# Mutational analysis of an antibody Fv against bacterial chorismate mutase

The target was a bacterial chorismate mutase: MKAVRGATVSTGNTENEILDATKELLEKILEVNNIESTKIVSVIFTSTSDVTACFPGKAVREMGFTDISVIDTLAPYIKDDIPLCIRLLLYVNTDTKLNHLYLREAKKLRPDR

The starting Fv, numbered sequentially along each chain, was: VH: QVQLVQSGAEVKKPGSSVKVSCKASGGTDRSISISWVRQAPGQGLEWMGWIIDGNDFINYAQKFQGRVIITADESSNTAYMELNSLKSEDTAVYYCAKLTFYYKDGGKTQYLRALNIWGQGTMVTVSS VL: DIVLTQTPLSLPVSLGDQASISCRSSQSLLHSNGNTNLHWYLQKPGQSPKLLIYKVSNRFSGVPDRFSGSGSGTDFTLKISRVEAEDLGVYFCSQKDEDGRLTFGAGTKLELK

Modelled complex:
Amino acid sequence: MKAVRGATVSTGNTENEILDATKELLEKILEVNNIESTKIVSVIFTSTSDVTACFPGKAVREMGFTDISVIDTLAPYIKDDIPLCIRLLLYVNTDTKLNHLYLREAKKLRPDR
Amino acid sequence: QVQLVQSGAEVKKPGSSVKVSCKASGGTDRSISISWVRQAPGQGLEWMGWIIDGNDFINYAQKFQGRVIITADESSNTAYMELNSLKSEDTAVYYCAKLTFYYKDGGKTQYLRALNIWGQGTMVTVSS
Amino acid sequence: DIVLTQTPLSLPVSLGDQASISCRSSQSLLHSNGNTNLHWYLQKPGQSPKLLIYKVSNRFSGVPDRFSGSGSGTDFTLKISRVEAEDLGVYFCSQKDEDGRLTFGAGTKLELK
């Protein structure tokens, strides 16, 4: 079992904006890594405090991924952090190398890129 | 629904390069995710590569490695495919296409993962 | 790369005939997760390819029920119970491997006798 990190930002603090950003992140991280949804064990979301209109984890159910354990958490407050940032840690039943995915303004979080 | 609109037909000389554009509209994604597929006259479909998350994740078919460059401009929602060192056998229609992960059919989500949205195609003719 | 071999390459028919198109892969398309990402496309003259059948046997929205897909492992079949004029064109099978690479069969041209 391996873990992969992802991050994006929402366009704003509405439910639709948060879900659209979260769905984009999930879809692209699965595509980049060629992950079938049945291999996903769990997802841990951590979001900045300005994400308040819904839980990003709701996107998992809306995409039809009903057998995945999901928890939403609050990111620690960091001065000058990226606003409306949605981060995830995805646990996958695989032995292949996984590529971390940073979308939109969250590309600033990428340590080696 | 997402629409893909490609640049117009091109006539090129052998040894030159071509760059085909593919503009996406009507979706909610902020990041470019596009596959490129070509079809020579009277021939089958041939996958060339894909780009995911703008310029960060790019995969090329082995046949085109070293000759094809796939890029994206997220500010204009446009992907590009550039093919270098053109030969007459590169005469083909070049398509951009987008993978669809799921769709709802009668309220039930179906996990699709297929190239469901295609551009109109761009004819590239290579002649001496 | 996985090679998809389609037979026949040309299939002359009369309207109302039953048609059957084969796609054989060079290795099993059964993923370790139990999924098989074998799809069928129809390309009508002068048009872009359109999705017809996804994941072996599932008809895409708006596809008539005279189309059916079947198969497993390395051998797959597309059947048309009664060919209509709008069914004429070139049929392609496709697959996406565990490295995320796509390949297509060479195509089967369904044409009038």
């Amino acid at each position: 079992m391996k873990a992969v990190r992802g991050a994006t930002v929402s366009t704003g603090n509405t439910e639709n904006e948060i879900l659209d950003a979260t769905k984009e992140l999930l879809e692209k991280i699965l595509e980049v890594n060629n992950i079938e949804s049945t291999k996903i064990v769990s997802v841990i979301f951590t979001s900045t405090s300005d994400v308040t209109a819904c839980f990003p984890g709701k996107a998992v159910r809306e995409m039809g991924f009903t057998d995945i354990s999901v928890i939403d958490t609050l990111a620690p407050y960091i001065k000058d952090d990226i606003p409306l940032c949605i981060r995830l840690l995805l646990y996958v039943n695989t032995d292949t190398k996984l590529n971390h995915l940073y979308l939109r303004e969250a590309k600033k979080l990428r340590p080696d890129r | 629904q997402v629409q893909l609109v490609q640049s117009g037909a091109e006539v090129k000389k052998p040894g030159s390069s071509v760059k085909v554009s593919c503009k996406a509209s009507g979706g909610t994604d902020r990041s470019i995710s596009i596959s490129w597929v070509r079809q020579a006259p009277g021939q089958g479909l041939e996958w060339m590569g894909w780009i995911i998350d703008g310029n960060d994740f790019i995969n090329y078919a082995q046949k085109f490695q070293g000759r094809v460059i796939i890029t994206a401009d997220e500010s204009s929602n446009t992907a590009y495919m550039e093919l270098n060192s053109l030969k007459s056998e590169d005469t083909a229609v070049y398509y951009c296409a987008k993978l669809t992960f799921y769709y709802k059919d009668g309220g039930k989500t179906q996990y699709l993962r297929a190239l469901n949205i295609w551009g109109q195609g761009t004819m590239v003719t290579v002649s001496s | 790369d996985i090679v998809l071999t389609q037979t026949p390459l040309s299939l002359p028919v009369s309207l109302g005939d039953q048609a059957s198109i084969s796609c054989r892969s060079s290795q099993s398309l059964l993923h370790s997760n139990g999924n098989t990402n074998l799809h069928w496309y129809l390309q009508k003259p002068g048009q872009s390819p359109k999705l017809l059948i996804y994941k072996v046997s599932n008809r895409f929205s708006g596809v008539p029920d005279r189309f059916s897909g079947s198969g497993s492992g390395t051998d797959f079949t597309l059947k048309i119970s009664r060919v209509e004029a709008e069914d004429l064109g070139v049929y392609f099978c496709s697959q996406k491997d565990e490295d995320g690479r796509l390949t297509f069969g060479a195509g089967t041209k369904l044409e009038l006798k």

All structures and binding effects are model predictions, and experiments might show otherwise.

## 1. CDR-H1 Thr28 and CDR-H3 Phe101

Heavy-chain p.Thr28Ile and p.Phe101Ile left the ranking essentially unchanged, and the starting design remained the current lead. Ile28 lay against target Asp20, as threonine had. The smaller Ile101 kept target Leu30 and Glu31 but lost Glu27, a loss perhaps offset by new hydrogen bonds elsewhere in CDR-H3.

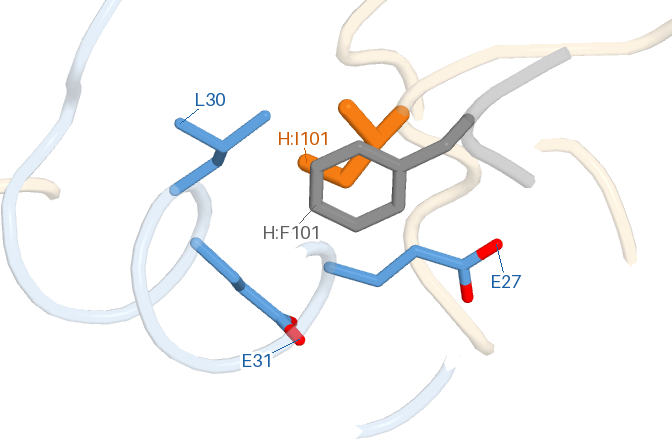
Heavy-chain p.Phe101Ile with target Glu27, Leu30 and Glu31 (in all close-ups, old side chains are gray, new ones orange and target residues blue). Dashes in these pictures mark polar contacts in a single prediction; the text counts only contacts that most of the models share.

## 2. CDR-H1 Ser31, CDR-H2 Ile52 and CDR-L3 Glu98

The variant combining heavy-chain p.Ser31Arg and p.Ile52Trp with light-chain p.Glu98Leu ranked far lower. Ser31 and Glu98 had made backbone hydrogen bonds to target Glu24 and Asn34, respectively, while Ile52 rested on target Glu31 and Val32. Crowding was plausible, but the variant could not be placed reliably enough to tell.

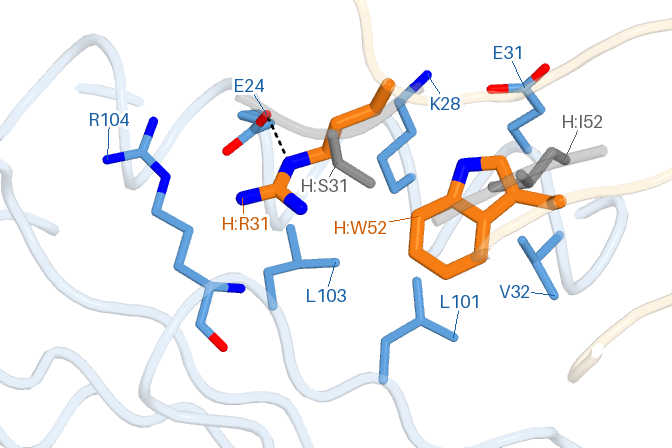
Heavy-chain p.Ile52Trp and p.Ser31Arg with target Glu24, Lys28, Glu31 and Val32.

## 3. CDR-L1 Asn33 and Asn37

Light-chain p.Asn33Arg and p.Asn37Leu were computed to be roughly neutral and were not retained. Residue 33 moved from target Glu36 to Thr38, and Leu37, whose side chain cannot hydrogen-bond, only grazed Glu36. The original asparagine contacts therefore appeared dispensable.

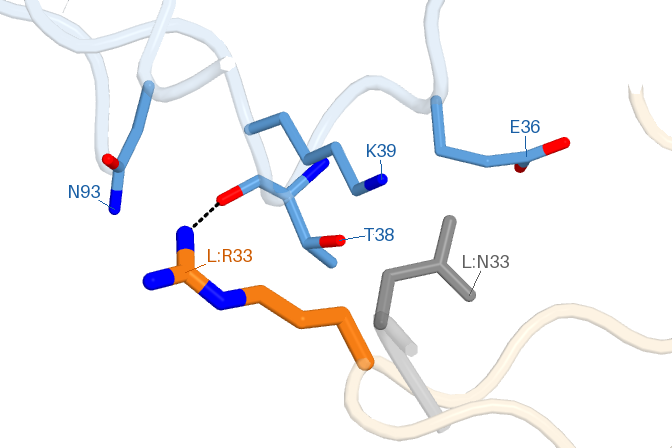
Light-chain p.Asn33Arg with target Glu36, Thr38 and Lys39.

## 4. CDR-H1 Asp29, CDR-H2 Ile52 and CDR-L1 Asn35

Heavy-chain p.Asp29Ser and p.Ile52Thr, with light-chain p.Asn35Ser, were predicted to destabilize the complex. Ser29 escaped repulsion from target Glu24 and Glu27 and hydrogen-bonded to Glu24, but forfeited a salt bridge to target Lys28. Thr52 exchanged packing on target Glu31 and Val32 for hydrogen bonds to Lys28 and Glu31, while Ser35 preserved the bond to target Glu36. The new polar contacts may not have repaid the lost bridge and packing.

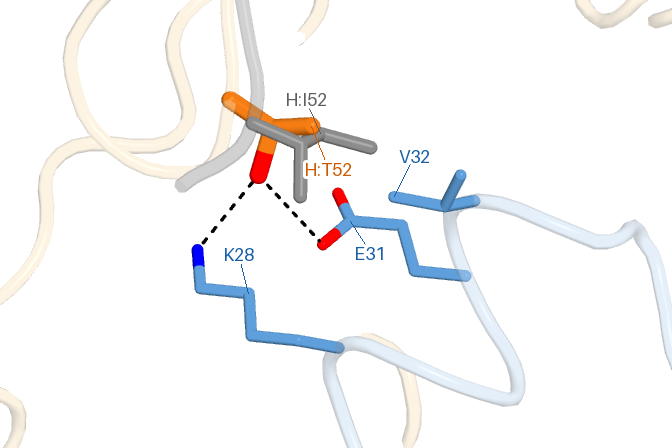
Heavy-chain p.Ile52Thr with target Lys28, Glu31 and Val32.

## 5. CDR-H1 Thr28 and CDR-L1 Asn33

With heavy-chain p.Thr28Asp and light-chain p.Asn33Trp, the Fv was predicted to bind worse. Asp28 placed a negative charge beside target Asp20, and neighboring heavy-chain contacts with target Glu24 disappeared, consistent with repulsion. Trp33 left target Glu36 and scarcely reached Thr38.

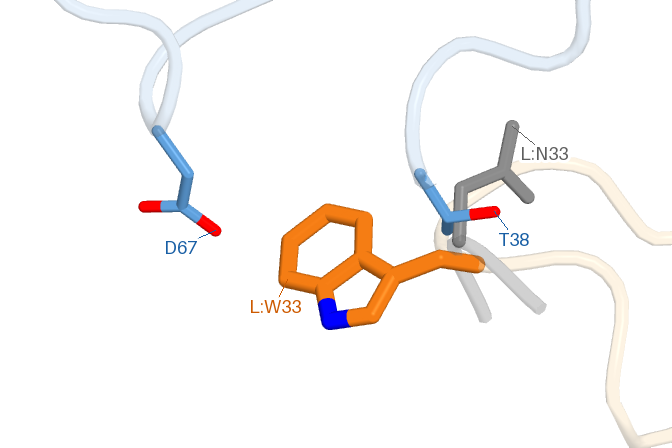
Light-chain p.Asn33Trp with target Thr38 and Asp67, the old binder overlaid on the new pose.

## 6. CDR-H3 Phe101 and CDR-L3 Leu102

Heavy-chain p.Phe101Tyr with light-chain p.Leu102Tyr ranked higher and became the current lead. Tyr101 kept target Leu30, traded Glu27 and Glu31 for Phe65, and hydrogen-bonded to the target Ile35 backbone. Tyrosine plausibly suited this site by adding a hydroxyl to an existing ring. Light-chain residue 102 made no stable target contact in either form, although an indirect effect could not be excluded.

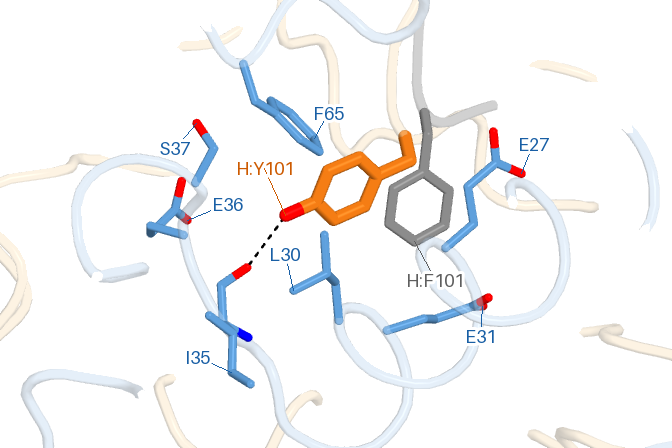
Heavy-chain p.Phe101Tyr with target Leu30, Ile35 and Phe65.

## 7. CDR-H1 Thr28 and Ser31, and CDR-H2 Ile52

Together, heavy-chain p.Thr28His, p.Ser31Tyr and p.Ile52Tyr were computed to be strongly unfavorable. His28 extended beyond target Asp20 to Glu24 and Glu27, and Tyr52 kept isoleucine's partners. Tyr31 reached target Lys28 and Arg104 but lost serine's side-chain hydrogen bond to Glu24, and heavy-chain Ser33 disengaged from Lys28. The rings may have fitted poorly, though the contacts did not explain so large a decline.

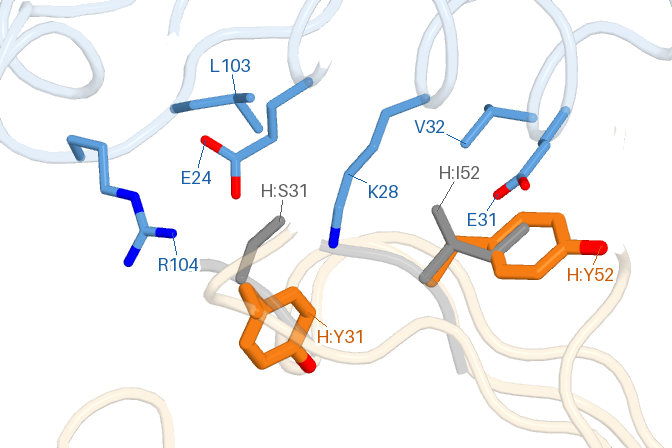
Heavy-chain p.Ser31Tyr and p.Ile52Tyr with target Glu24, Lys28, Glu31, Val32 and Arg104.

## 8. CDR-H3 Tyr101 and Tyr111

Heavy-chain p.Tyr101Arg and p.Tyr111Ser proved far inferior by the score. Arg101 still bonded to the target Ile35 backbone but lost Phe65, and Ser111 no longer reached target Ser37. Neighboring hydrogen bonds to target Glu27 and Glu62 also vanished, suggesting that one or both rings had supported the loop.

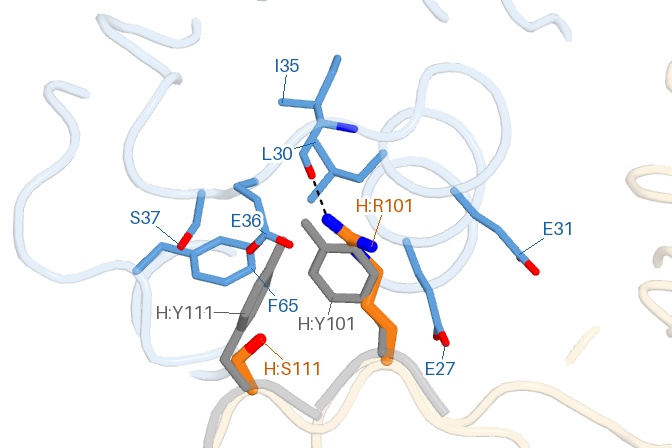
Heavy-chain p.Tyr101Arg and p.Tyr111Ser with target Leu30, Ile35, Ser37 and Phe65.

## 9. CDR-H3 Arg113 and CDR-L3 Asp97

Much worse binding was predicted for heavy-chain p.Arg113Gly with light-chain p.Asp97Leu. Glycine removed a salt bridge to target Glu36 and a hydrogen bond to target Asn34, and other CDR-H3 bonds were lost as well. Leu97 preserved its backbone bond to Asn34, making the missing arginine the likelier cause.

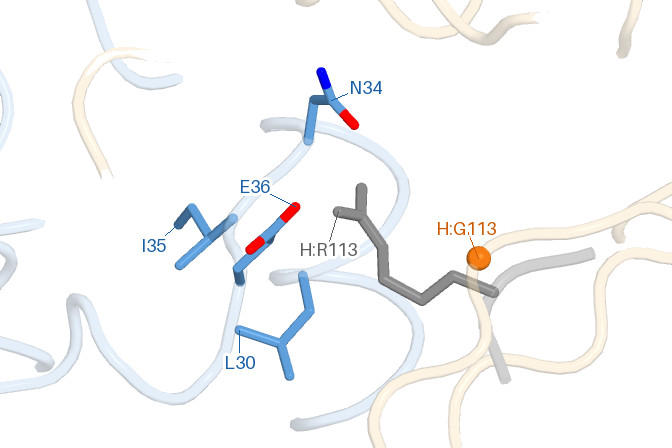
Heavy-chain p.Arg113Gly with target Asn34, Ile35 and Glu36.

## 10. CDR-H2 Asp53 and CDR-L3 Gly100

Heavy-chain p.Asp53Ala and light-chain p.Gly100Gln were predicted to stabilize the complex, and both entered the current lead. Ala53 stayed on target Leu101 but gave up Leu103 and a salt bridge to Lys107. Where glycine had merely brushed target Asn34, Gln100 lay against it and hydrogen-bonded to the backbone of target Glu31 and Val32. Either this amide anchor or the removal of charge beside the leucines could have helped.

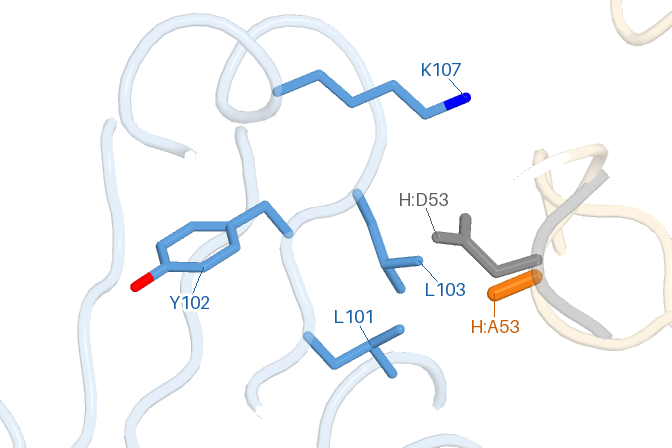
Heavy-chain p.Asp53Ala with target Leu101, Leu103 and Lys107.

## 11. CDR-H1 Arg30, Ser31 and Ser33

The heavy-chain mutations p.Arg30Lys, p.Ser31Tyr and p.Ser33Asp ranked far below the current lead. Lys30 remained against target Arg104 and Tyr31 settled on target Lys28 and Leu103, but both positions lost their hydrogen bonds to target Glu24. Asp33 turned packing on Lys28 into a salt bridge, yet sat near the like-charged target Glu31. Detachment from Glu24 may have outweighed that bridge.

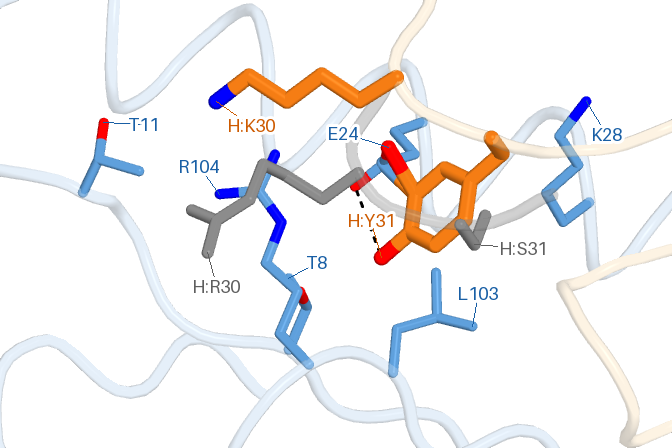
Heavy-chain p.Ser31Tyr and p.Arg30Lys with target Glu24, Lys28, Leu103 and Arg104.

## 12. CDR-H2 Ala53 and CDR-L3 Lys96

Heavy-chain p.Ala53Ile with light-chain p.Lys96Gly was computed to be highly unfavorable. Ala53 had rested on target Leu101, and Lys96 had only skimmed target Asn34. No dependable binding geometry emerged, so branching at 53 and flexibility at 96 remained speculative explanations.

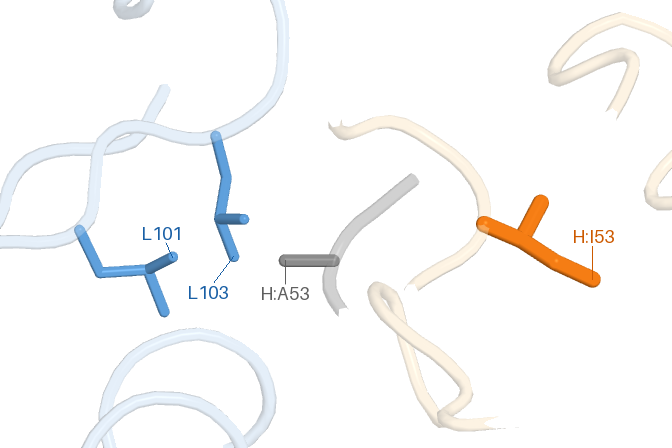
Heavy-chain p.Ala53Ile with target Leu101 and Leu103, the variant overlaid on the earlier pose.

## 13. CDR-H2 Ala53, and CDR-H3 Leu99 and Arg113

Combining heavy-chain p.Ala53Asp, p.Leu99Lys and p.Arg113Asp was predicted to destabilize the complex severely. Asp53 regained target Leu103 without the earlier Lys107 bridge, and Lys99 added a salt bridge to its packing partner, target Glu31. Asp113, however, lost the bonds to target Asn34 and Glu36. Reversing the charge facing this acidic patch probably contributed.

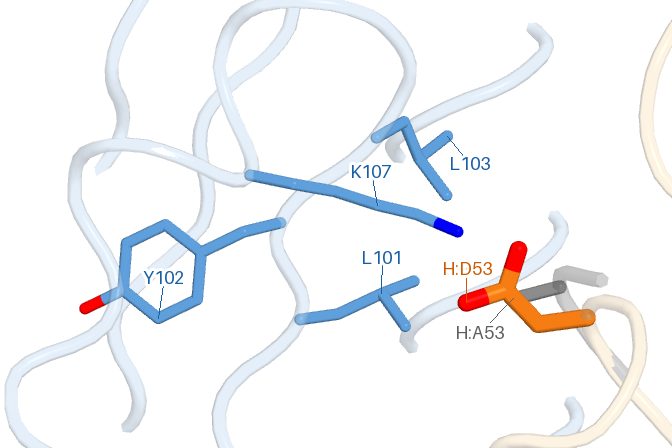
Heavy-chain p.Ala53Asp with target Leu101, Leu103 and Lys107.

## 14. CDR-H1 Arg30 and Ser31

Heavy-chain p.Arg30Asn and p.Ser31Gly ranked much lower. Asn30 lost its contact with target Arg104 and its backbone bond to target Glu24, while Gly31 held Glu24 through the backbone alone. Shorter residues thus fared poorly too, possibly by loosening the loop's hold on this helix.

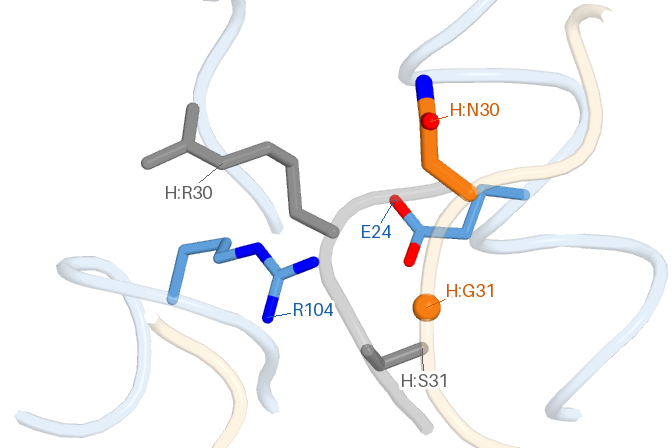
Heavy-chain p.Arg30Asn and p.Ser31Gly with target Glu24 and Arg104, the old binder overlaid on the new pose.

## 15. CDR-H2 Gly54, CDR-L1 Asn37 and CDR-L3 Tyr102

The variant with heavy-chain p.Gly54Asn and light-chain p.Asn37Ile and p.Tyr102Leu was superior by the score and became the current lead. None of the replaced residues had held the target steadily. Asn54 and Ile37 only grazed target Lys107 and Glu36, respectively, and the restored Leu102 stayed clear. The benefit may have been indirect, as heavy-chain Tyr101 gained contacts with target Glu27 and Glu31, and heavy-chain Arg113 formed a salt bridge to Glu31.

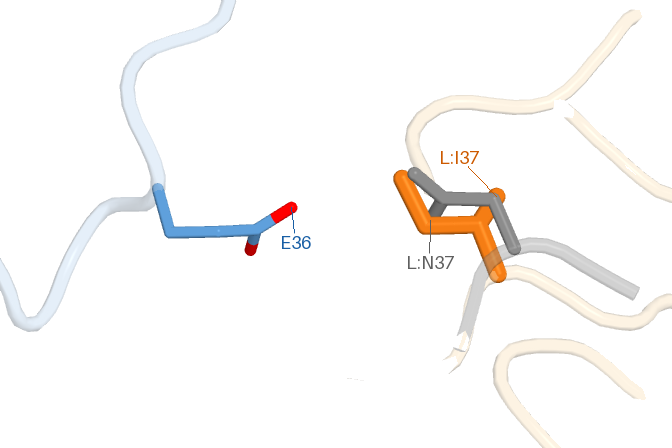
Light-chain p.Asn37Ile with target Glu36.

## 16. CDR-H1 Arg30 and CDR-H2 Phe57

Heavy-chain p.Arg30Tyr and p.Phe57Trp were predicted to weaken binding. Tyr30 kept target Glu24 and Arg104 and avoided repulsion from the latter, but lost arginine's salt bridge to target Glu105. Trp57 retained target Val32 and Asn99 while losing Leu101. Heavy-chain Ser31 also lost its side-chain bond to Glu24, and any of these losses might have contributed.

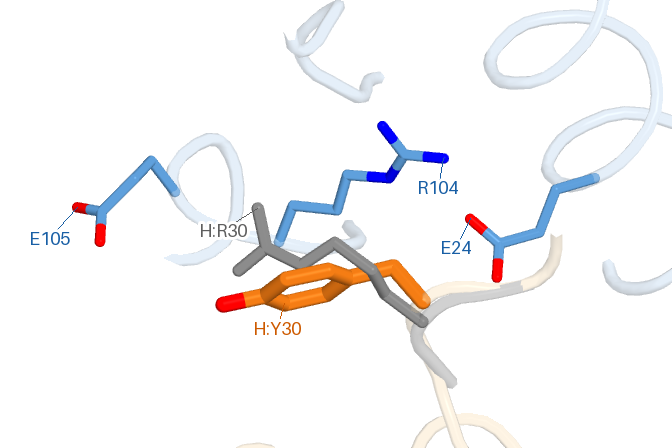
Heavy-chain p.Arg30Tyr with target Glu24, Arg104 and Glu105.

## 17. CDR-H3 Tyr102 and Arg113

Heavy-chain p.Tyr102Asp and p.Arg113Asn were markedly inferior by the score. Asp102 lost the ring's packing on target Glu27 and Met63, and neutral Asn113 lost the salt bridges to target Glu31 and Glu36. Heavy-chain Tyr101 shifted toward target Asn34, suggesting that the loop had slipped.

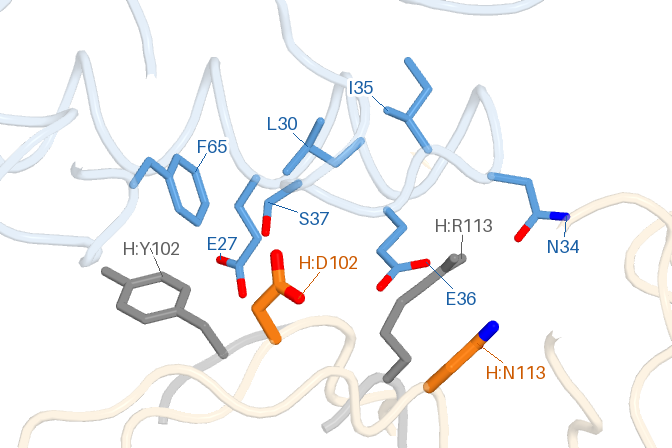
Heavy-chain p.Arg113Asn and p.Tyr102Asp with target Glu27, Asn34 and Glu36.

## Final design and target preferences

Variant 15 was the best overall, ranking far above the start with a confidently modelled interface. It carried heavy-chain p.Asp53Ala, p.Gly54Asn and p.Phe101Tyr, and light-chain p.Asn37Ile and p.Gly100Gln.

Its sequence was: VH: QVQLVQSGAEVKKPGSSVKVSCKASGGTDRSISISWVRQAPGQGLEWMGWIIANNDFINYAQKFQGRVIITADESSNTAYMELNSLKSEDTAVYYCAKLTYYYKDGGKTQYLRALNIWGQGTMVTVSS VL: DIVLTQTPLSLPVSLGDQASISCRSSQSLLHSNGNTILHWYLQKPGQSPKLLIYKVSNRFSGVPDRFSGSGSGTDFTLKISRVEAEDLGVYFCSQKDEDQRLTFGAGTKLELK

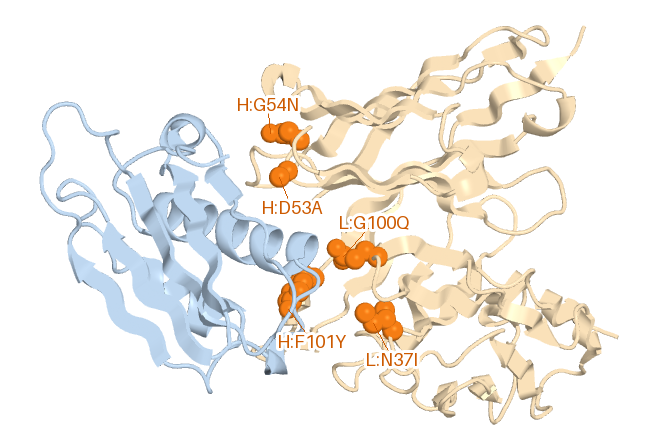
The final complex, with the target pale blue, the binder pale orange and side chains differing from the start as orange spheres.

Because mutations were always combined, individual preferences remained inferences. The predictions favored a binder that followed the target helix bearing Glu24, Glu27 and Glu31 into the Asn34–Glu36 loop. On the heavy chain, this meant Arg30 and the small hydroxyl of Ser31 at target Glu24, tyrosines at 101, 102 and 111 around target Leu30, Met63 and Phe65, and a long cation, Arg113, between target Glu31 and Glu36. Nonpolar Ile52 and Phe57 covered target Val32, with a small residue at 53. On the light chain, Gln100 supplied an amide to the target backbone, while positions 33 and 37 appeared more tolerant.

The predictions disfavored variants that replaced heavy-chain Arg30, Ser31, Ile52 or Arg113, swapped the CDR-H3 tyrosines for charged or small residues, or placed an acid beside target Asp20. A new salt bridge did not rescue variants that gave up these established contacts.